Researcher: This site mixes charges at close quarters. Helices and the loop joining them present arginines beside acidic residues, with small and nonpolar patches in between. A binder must pair with the arginines without pushing against the acids, and still bury enough surface. What are we working with?

Modeller: The target is a DUF2164 domain-containing protein, and the binder is an antibody Fv. HC and LC mark the binder's chains, and numbering runs sequentially along each chain. Structures and outcomes alike are computed by a model; no assay stands behind them.

The target sequence: MKKLELTEERRVTLRGHLQTLFATEFNERLSDFRADDIIDLMIKTLGPAVYNQAVADVRAHLQGKLDDLDGEVWVEDSH

The starting binder: VH: QVQLQESGPGLVKPSETLSLTCSISGVSISSYEWSWIRQSPGKGLEWIGYIFSSGNTNYNPSLKSRLTISVDTSKNQFSLKITSVTAADTAVYYCASEKETRNSLEDYWGQGTPVTVSS VL: EIVLTQSPATLSVSPGGRASLSCRASQSIKFALSWYQQKPGQAPRLVIYGYSKRATDISPRFSGSRSGTDFNLTISRMQSGDFAVYFCQQSLFLPLTFGQGTKLEIK

Structure prediction before any mutation:
């Protein structure tokens, strides 16, 4: 995976969240362009961290399932 | 080229609802931010509200309780409704758009449509 | 709400002259000031945004400046098409607001 990208639909939704935040908390207008700048910054800086942590979490979970399997399929040796 | 055109009744009776539509050509409505602005001799230019590409709206608090701005993406139009109108709502109504980029601000306005509130 | 106070209300300038229009904001709006030109029977037209940046196809005769909360529009070598009403508008804080206008007329 070389580059994290958003679908246009998800980008539009994020713009809306940012615009609401600025209007309600700062009483400020945030343009689509500036919202996109913030989103792009977050994709570049926060995105890889979240992505890599998610991969690590999934790997750990799967390893736990593999460890459980060893005990579930164990067969006793009677000789 | 972006083109905007206001349409709607030019005369509205007091206490009724003012309803206007802005038809857009040249761009998709989802690509720009859209505004309603009105102009009267007594109050000059007054920002009514705008709608973002997300569909979220911001309304002028002075009108918020009576105001609805909505989008019809299938017709490439957005609309304005103001309920319970009075003579103070008499004005020329403009729809407008802008699009900020890193090095520019694109600015488009309709021609304006006069609305009179009178018995 | 941010109040924009324009002065003078009317400014008379001879063709070829220089006009200076003032707009004062009631609190800091940073650089978020635009100037619009409006001729009779027409919609406003953007001239300056970001207090000093010219809109597309606007003559270099138009320039904008800022000192704190005081903003100015200067038009040099006035031509017949420059006589109009000019409005300032702030775009940072909600609700967006306009000044009351300065009418620029032939002396």
């Amino acid at each position: 995976m070389k580059k994290l990208e958003l679908t246009e639909e998800r980008r539009v939704t994020l713009r809306g969240h940012l615009q609401t935040l600025f209007a309600t908390e700062f009483n400020e207008r945030l343009s689509d362009f500036r919202a996109d700048d913030i989103i792009d910054l977050m994709i570049k800086t926060l995105g890889p961290a979240v992505y890599n942590q998610a991969v690590a979490d999934v790997r750990a979970h799967l390893q736990g399932k593999l460890d459980d399997l060893d005990g579930e399929v164990w067969v006793e040796d009677s000789h | 080229q972006v083109q905007l055109q206001e349409s709607g009744p030019g005369l509205v009776k007091p206490s009724e609802t003012l309803s206007l539509t802005c038809s857009i050509s040249g761009v998709s409505i989802s690509s720009y931010e859209w505004s309603w602005i009105r102009q009267s001799p007594g109050k000059g230019l007054e920002w009514i509200g705008y709608i973002f590409s997300s569909g979220n709206t911001n309304y002028n608090p002075s009108l918020k309780s009576r105001l609805t701005i909505s989008v019809d993406t299938s017709k490439n139009q957005f609309s304005l409704k103001i309920t319970s109108v009075t003579a103070a709502d008499t004005a020329v109504y403009y729809c407008a758009s802008e699009k900020e980029t890193r090095n520019s601000l694109e600015d488009y306005w309709g021609q304006g449509t006069p609305v009179t509130v009178s018995s | 709400e941010i109040v924009l106070t324009q002065s003078p209300a009317t400014l008379s300038v001879s063709p070829g002259g220089r006009a200076s229009l003032s707009c004062r904001a009631s609190q800091s709006i940073k650089f978020a000031l635009s100037w619009y030109q409006q001729k009779p029977g027409q919609a406003p037209r953007l001239v300056i945004y970001g207090y000093s940046k010219r809109a597309t196809d606007i003559s270099p005769r138009f320039s904008g400046s800022r000192s704190g909360t005081d903003f100015n529009l200067t038009i040099s070598r006035m031509q017949s098409g420059d006589f109009a009403v000019y409005f300032c508008q702030q775009s940072l804080f909600l609700p967006l607001t306009f000044g009351q206008g300065t009418k620029l007329e032939i002396k």

Researcher: Take the first variant, HC E33L in CDR-H1 with HC F52L in CDR-H2. Is it likely to strengthen binding?

Modeller: No, the prediction is that it weakens it. HC E33 forms a salt bridge with target R29 and hydrogen bonds to the backbone of D32, while HC F52 packs on target Q19 and R29. With both leucines, the model finds no pose it can trust. Losing the negative charge that faces R29 probably hurts, but the two changes can't be separated. The start remains the best design so far.

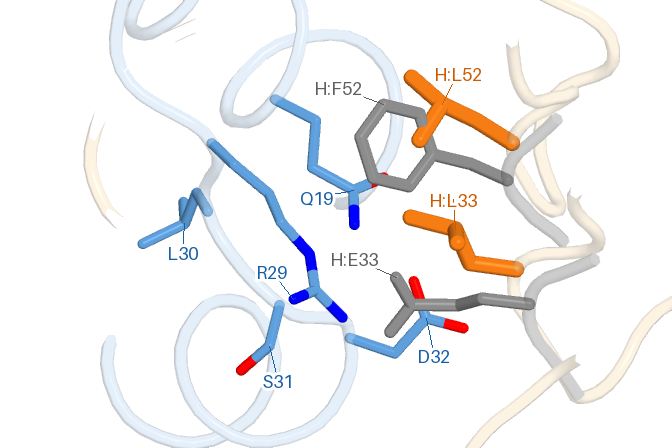
HC E33L and F52L near target Q19, R29, L30, S31 and D32, with the old side chains gray, the new ones orange and the target's residues blue. The close-ups each come from a single predicted structure, whose polar contacts are dashed; only those that persist from model to model count as bonds in the text.

Researcher: Next, HC S54E in CDR-H2 with HC R102K in CDR-H3. How does binding shift, if at all?

Modeller: It shifts downward, by prediction. E54 gains packing on target V12 and T13 and a hydrogen bond to T13, where S54 makes only slight contact. K102 still packs on target F33 but loses R102's salt bridge with D37. Nearby, HC S53 and N56 lose hydrogen bonds to the target's first helix. Perhaps the new contacts don't repay the lost ones. The start stays in place.

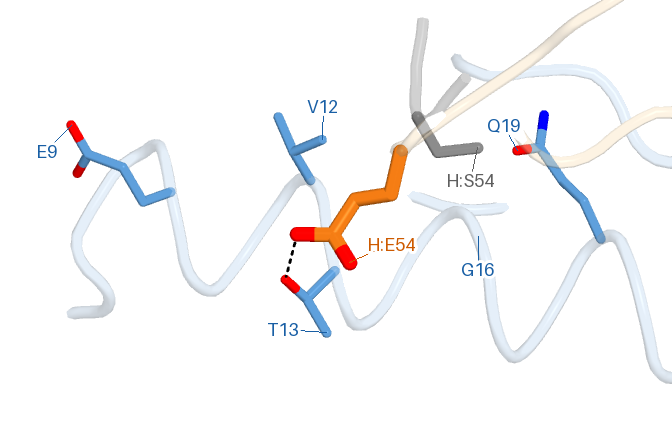
HC S54E near target E9, V12, T13, G16 and Q19.

Researcher: Consider HC N56G in CDR-H2 with HC T101A in CDR-H3. Does it raise, lower or preserve binding?

Modeller: It preserves it, as far as the model can tell. N56 packs on target G16 and hydrogen bonds to T20 and to the backbone of G16; G56 holds no lasting contact. Position 101 only grazes target F33 either way. The inference is that N56's polar contacts add little overall, though T101A could be masking a small loss. The start is still the one to beat.

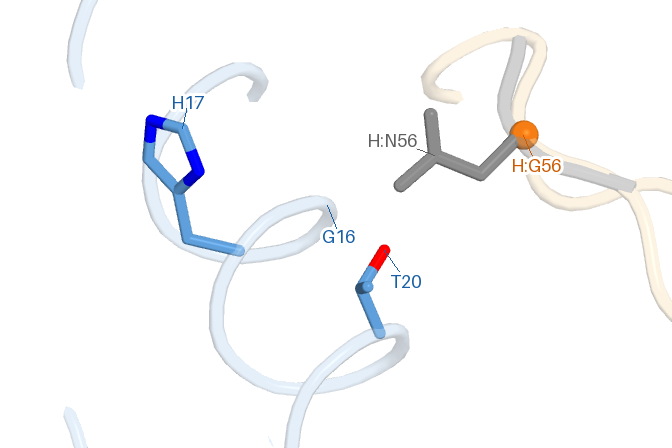
HC N56G near target G16, H17 and T20.

Researcher: At the same position, now alone, HC N56V. How does this variant bind compared with the best design so far?

Modeller: It is predicted to bind more tightly. V56 gives up both of N56's hydrogen bonds but keeps the packing on target G16. A small nonpolar side chain probably suits this glycine surface better than a polar one. V56 is carried forward.

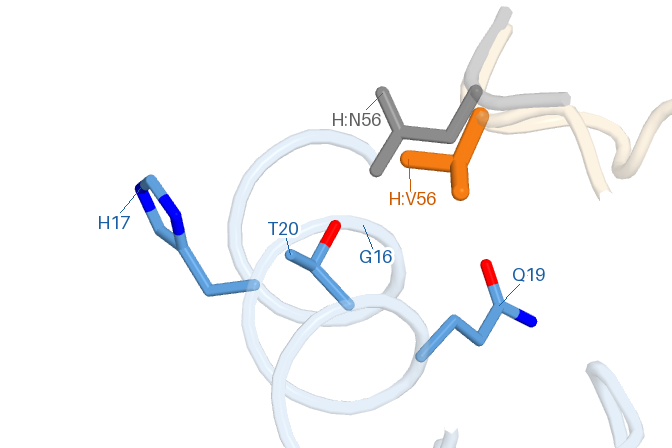
HC N56V near target G16, H17, Q19 and T20.

Researcher: Back to CDR-H1, with HC E33R alone. Does it weaken or strengthen the association?

Modeller: It weakens it, and by a large margin in the prediction. E33 pairs with target R29, packs on S31 and D32, and hydrogen bonds to the backbone of D32. R33 leaves no reliable pose. The likely reason is charge: an arginine now faces target R29, so attraction becomes repulsion. E33 stays.

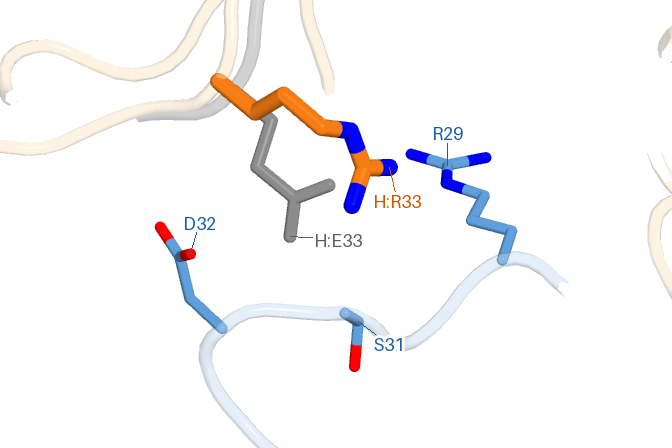
HC E33R laid onto the earlier design's pose, near target R29, S31 and D32.

Researcher: CDR-H3 has another acid at that arginine. Is HC E98L, on its own, likely to strengthen binding?

Modeller: No, the model calls it neutral. E98 forms a salt bridge with target R29, and L98 makes no steady contact at all. Since HC E33 also pairs with R29, the second salt bridge may be largely redundant. The change isn't adopted, so E98 remains.

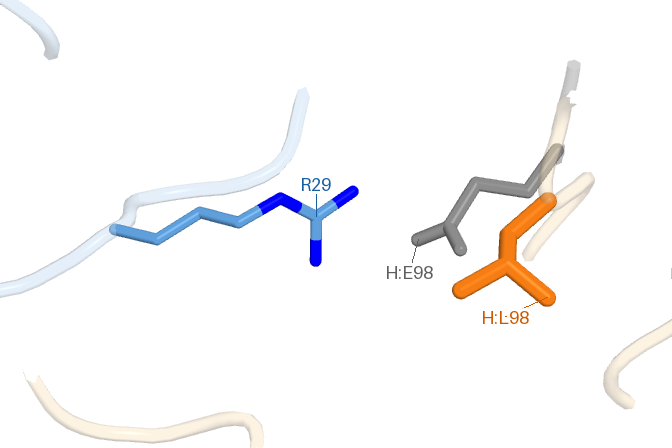
HC E98L near target R29.

Researcher: Now HC F52E in CDR-H2 together with HC E100D in CDR-H3. How does binding shift?

Modeller: It shifts downward, far downward by prediction. F52 packs on target Q19, R29 and L30. E100 hydrogen bonds to target S31, packs on F33 and R34, and forms a salt bridge with R34. The variant has no dependable pose. Even an acid, whose charge is opposite to R29's, doesn't rescue position 52, so the lost aromatic surface is a plausible cause; E100D may share the blame. Both original residues stay.

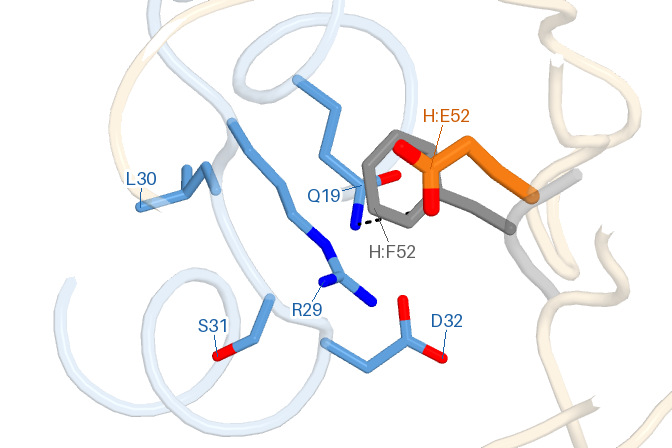
HC F52E near target Q19, R29, L30, S31 and D32.

Researcher: And the opposite charge there, HC F52R, with HC T101V in CDR-H3. Does it raise, lower or preserve binding?

Modeller: It lowers it, again by a large predicted margin. F52's packing on target Q19, R29 and L30 goes, and the pose can't be trusted. R52 brings a positive charge towards target R29 as well as removing the aromatic ring, and either could explain the loss. T101 only brushes target F33, but V101's part isn't isolated. F52 is retained.

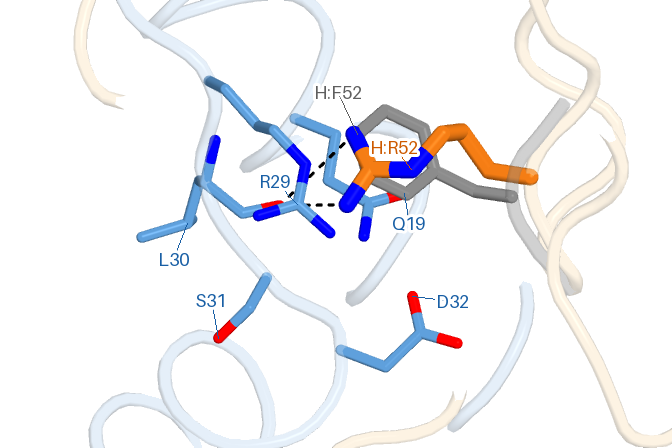
HC F52R near target Q19, R29, L30, S31 and D32.

Researcher: Then a change that keeps the ring: HC F52Y, with HC D107E in CDR-H3. How does it bind compared with the best design so far?

Modeller: More tightly, according to the prediction. Y52 keeps F52's packing on target Q19, R29 and L30 and adds a hydrogen bond to the backbone of L30. Position 107 has no steady target contact before or after. The added hydroxyl probably helps, though D107E was never tried apart from it. Y52 and E107 are both carried forward.

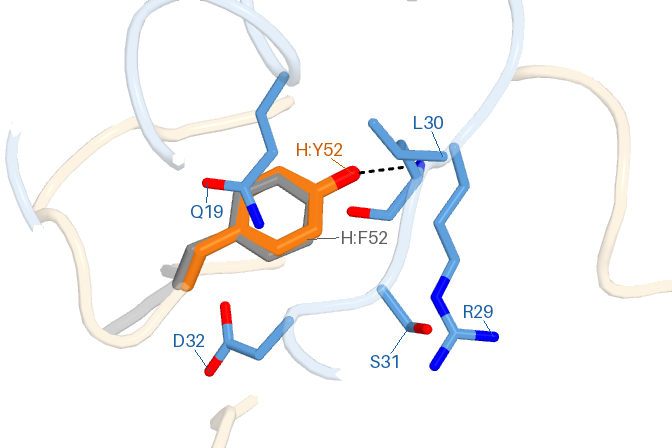
HC F52Y near target Q19, R29, L30, S31 and D32.

Researcher: Two changes around R29: HC Y50L in CDR-H2 and LC S91D in CDR-L3. Does this variant weaken or strengthen the association?

Modeller: It strengthens it in the model. Y50 packs on target R29 and hydrogen bonds to it; L50 keeps only the packing. On the light chain, S91 hardly meets R29, whereas D91 forms a salt bridge with it. The new opposite charge may more than cover the lost hydrogen bond, but the pair arrived together. L50 and D91 join the best design so far.

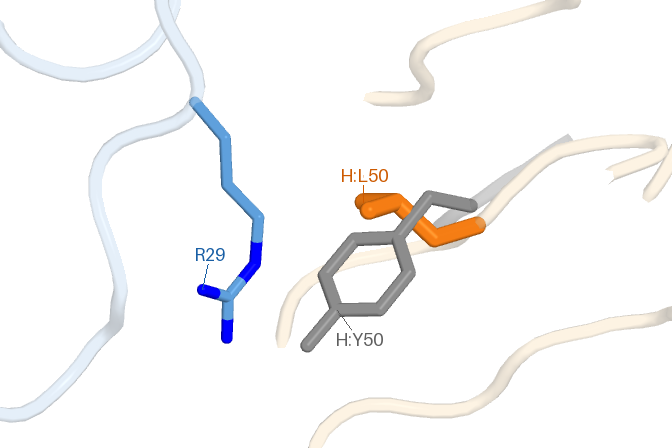
HC Y50L near target R29.

Researcher: Is HC Y52M in CDR-H2, with LC F93Y in CDR-L3, likely to strengthen binding?

Modeller: No, it is expected to weaken it. M52 packs on target Q19 but loses R29, L30 and the hydrogen bond to L30's backbone. LC Y93 packs on target E28 just as F93 does. LC D91 also loses its salt bridge with R29. A flexible, nonaromatic side chain seems a poor stand-in for tyrosine, although F93Y isn't cleared. Y52 and F93 stay.

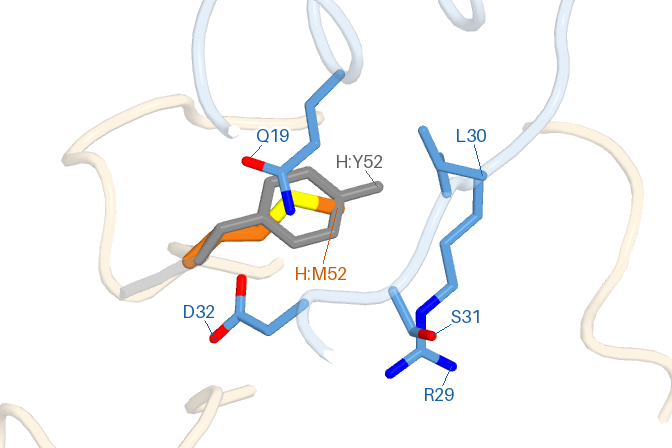
HC Y52M near target Q19, R29, L30, S31 and D32.

Researcher: Try HC L50P by itself, in CDR-H2. How does binding shift?

Modeller: It shifts downward in the prediction. L50 packs on target R29; P50 has no steady contact, and neighbouring HC Y52 loses its hydrogen bond to the backbone of L30. Proline's smaller side chain probably can't replace leucine's packing. L50 holds its place.

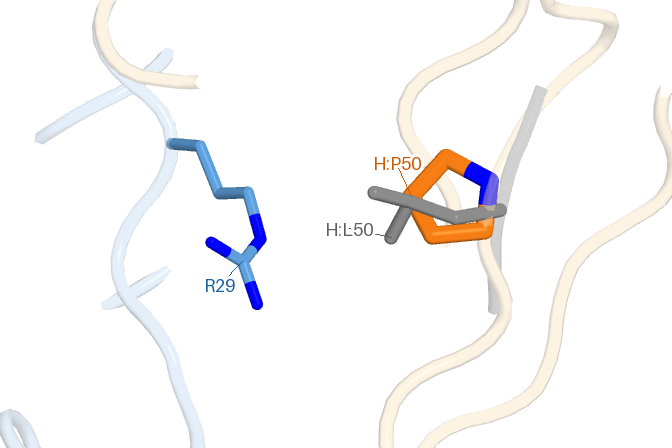
HC L50P near target R29.

Researcher: Consider HC T101M in CDR-H3 with LC L94T in CDR-L3. Does it raise, lower or preserve binding?

Modeller: It lowers it, the model says. LC L94 packs on target A23, N27, E28 and R29; T94 keeps hydrogen bonding with N27 but packs only on R29. HC M101 touches target F33 as lightly as T101 does. Threonine is smaller and more polar, so lost nonpolar packing is the likelier cause, without being proven. Neither change is kept.

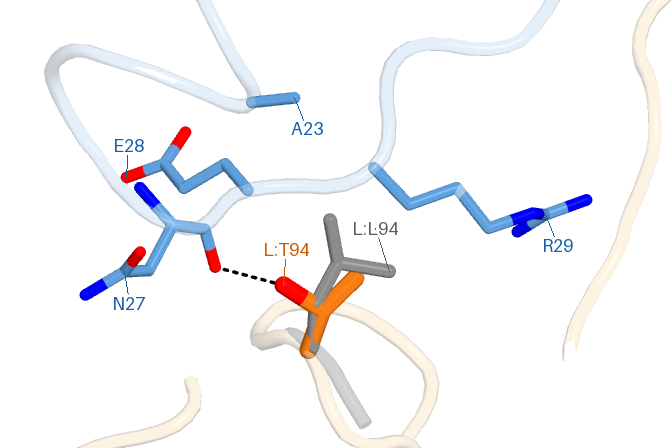
LC L94T near target A23, N27, E28 and R29.

Researcher: How does HC S54D in CDR-H2, with LC F93R in CDR-L3, bind compared with the best design so far?

Modeller: More weakly, by prediction. S54 packs on target R15 and hydrogen bonds to Q19. D54 instead hydrogen bonds to the backbone of G16 and sits near D32, a like charge. LC R93 keeps the packing on target E28 and gains a salt bridge with it, yet LC D91 loses its own with R29. Repulsion at D32 may contribute, but the two changes are entangled. S54 and F93 remain.

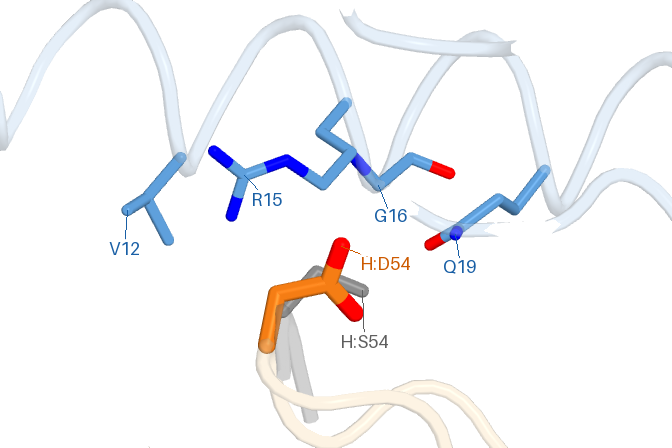
HC S54D near target V12, R15, G16 and Q19.

Researcher: Last, HC Y52T in CDR-H2 with LC F93P in CDR-L3. Does it weaken or strengthen the association?

Modeller: It weakens it, in the model's estimate. T52 packs on and hydrogen bonds to target Q19 but no longer reaches R29 or L30. LC P93 only skims target N27 and E28, where F93 packs on E28. Losing aromatic surface fits the result at both positions, and their shares can't be told apart. The best design so far is unchanged.

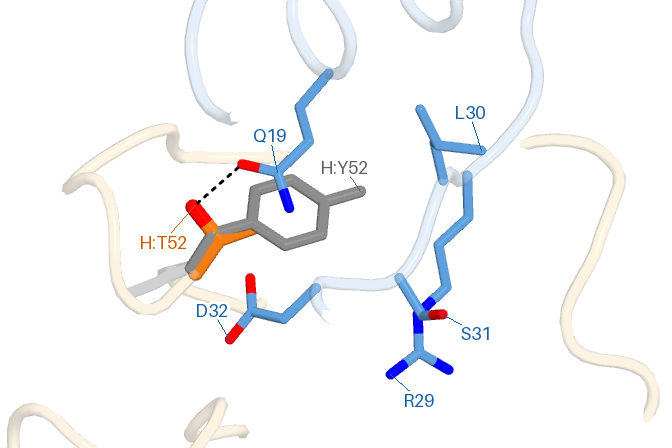
HC Y52T near target Q19, R29, L30, S31 and D32.

Researcher: So which design stands at the end?

Modeller: The one carrying HC Y50L, F52Y, N56V and D107E with LC S91D. It is predicted to bind far better than the start, though whether it binds at all is untested.

The final binder: VH: QVQLQESGPGLVKPSETLSLTCSISGVSISSYEWSWIRQSPGKGLEWIGLIYSSGVTNYNPSLKSRLTISVDTSKNQFSLKITSVTAADTAVYYCASEKETRNSLEEYWGQGTPVTVSS VL: EIVLTQSPATLSVSPGGRASLSCRASQSIKFALSWYQQKPGQAPRLVIYGYSKRATDISPRFSGSRSGTDFNLTISRMQSGDFAVYFCQQDLFLPLTFGQGTKLEIK

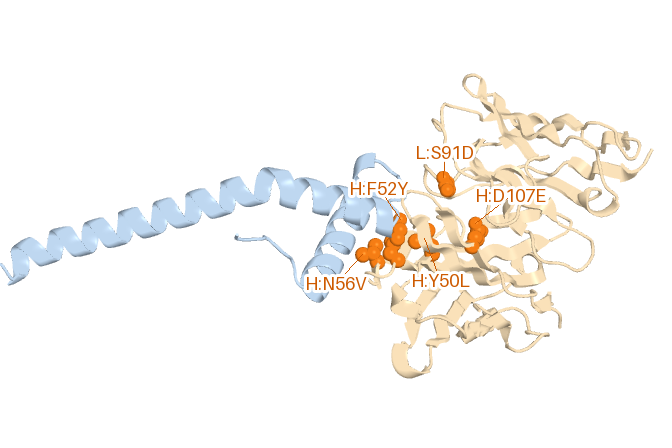
The whole final complex, target pale blue and binder pale orange, with the side chains that differ from the start as orange spheres.

Researcher: What does this target want from a binder?

Modeller: The predictions favor acids facing target R29. HC E33 matters most clearly, since arginine there fails badly on its own. LC D91 looks useful, though it came with HC Y50L. HC E98 seemed expendable when tested.

HC 52 favors an aromatic side chain, with tyrosine ahead of phenylalanine; leucine, methionine, threonine and either charge all do worse, always alongside another change. HC 50 favors leucine over proline. HC 56 favors a small nonpolar side chain on target G16: valine beats asparagine, while glycine merely matches it.

On the light chain, the predictions favor leucine at 94 and phenylalanine at 93, and on the heavy chain, arginine at 102, facing target D37. That evidence comes only from paired changes. So does the caution against acids at HC 54.

The main things to avoid are a positive charge facing R29 and the loss of the packing around it. A new contact isn't enough by itself: several variants gain one and are still predicted to bind more weakly.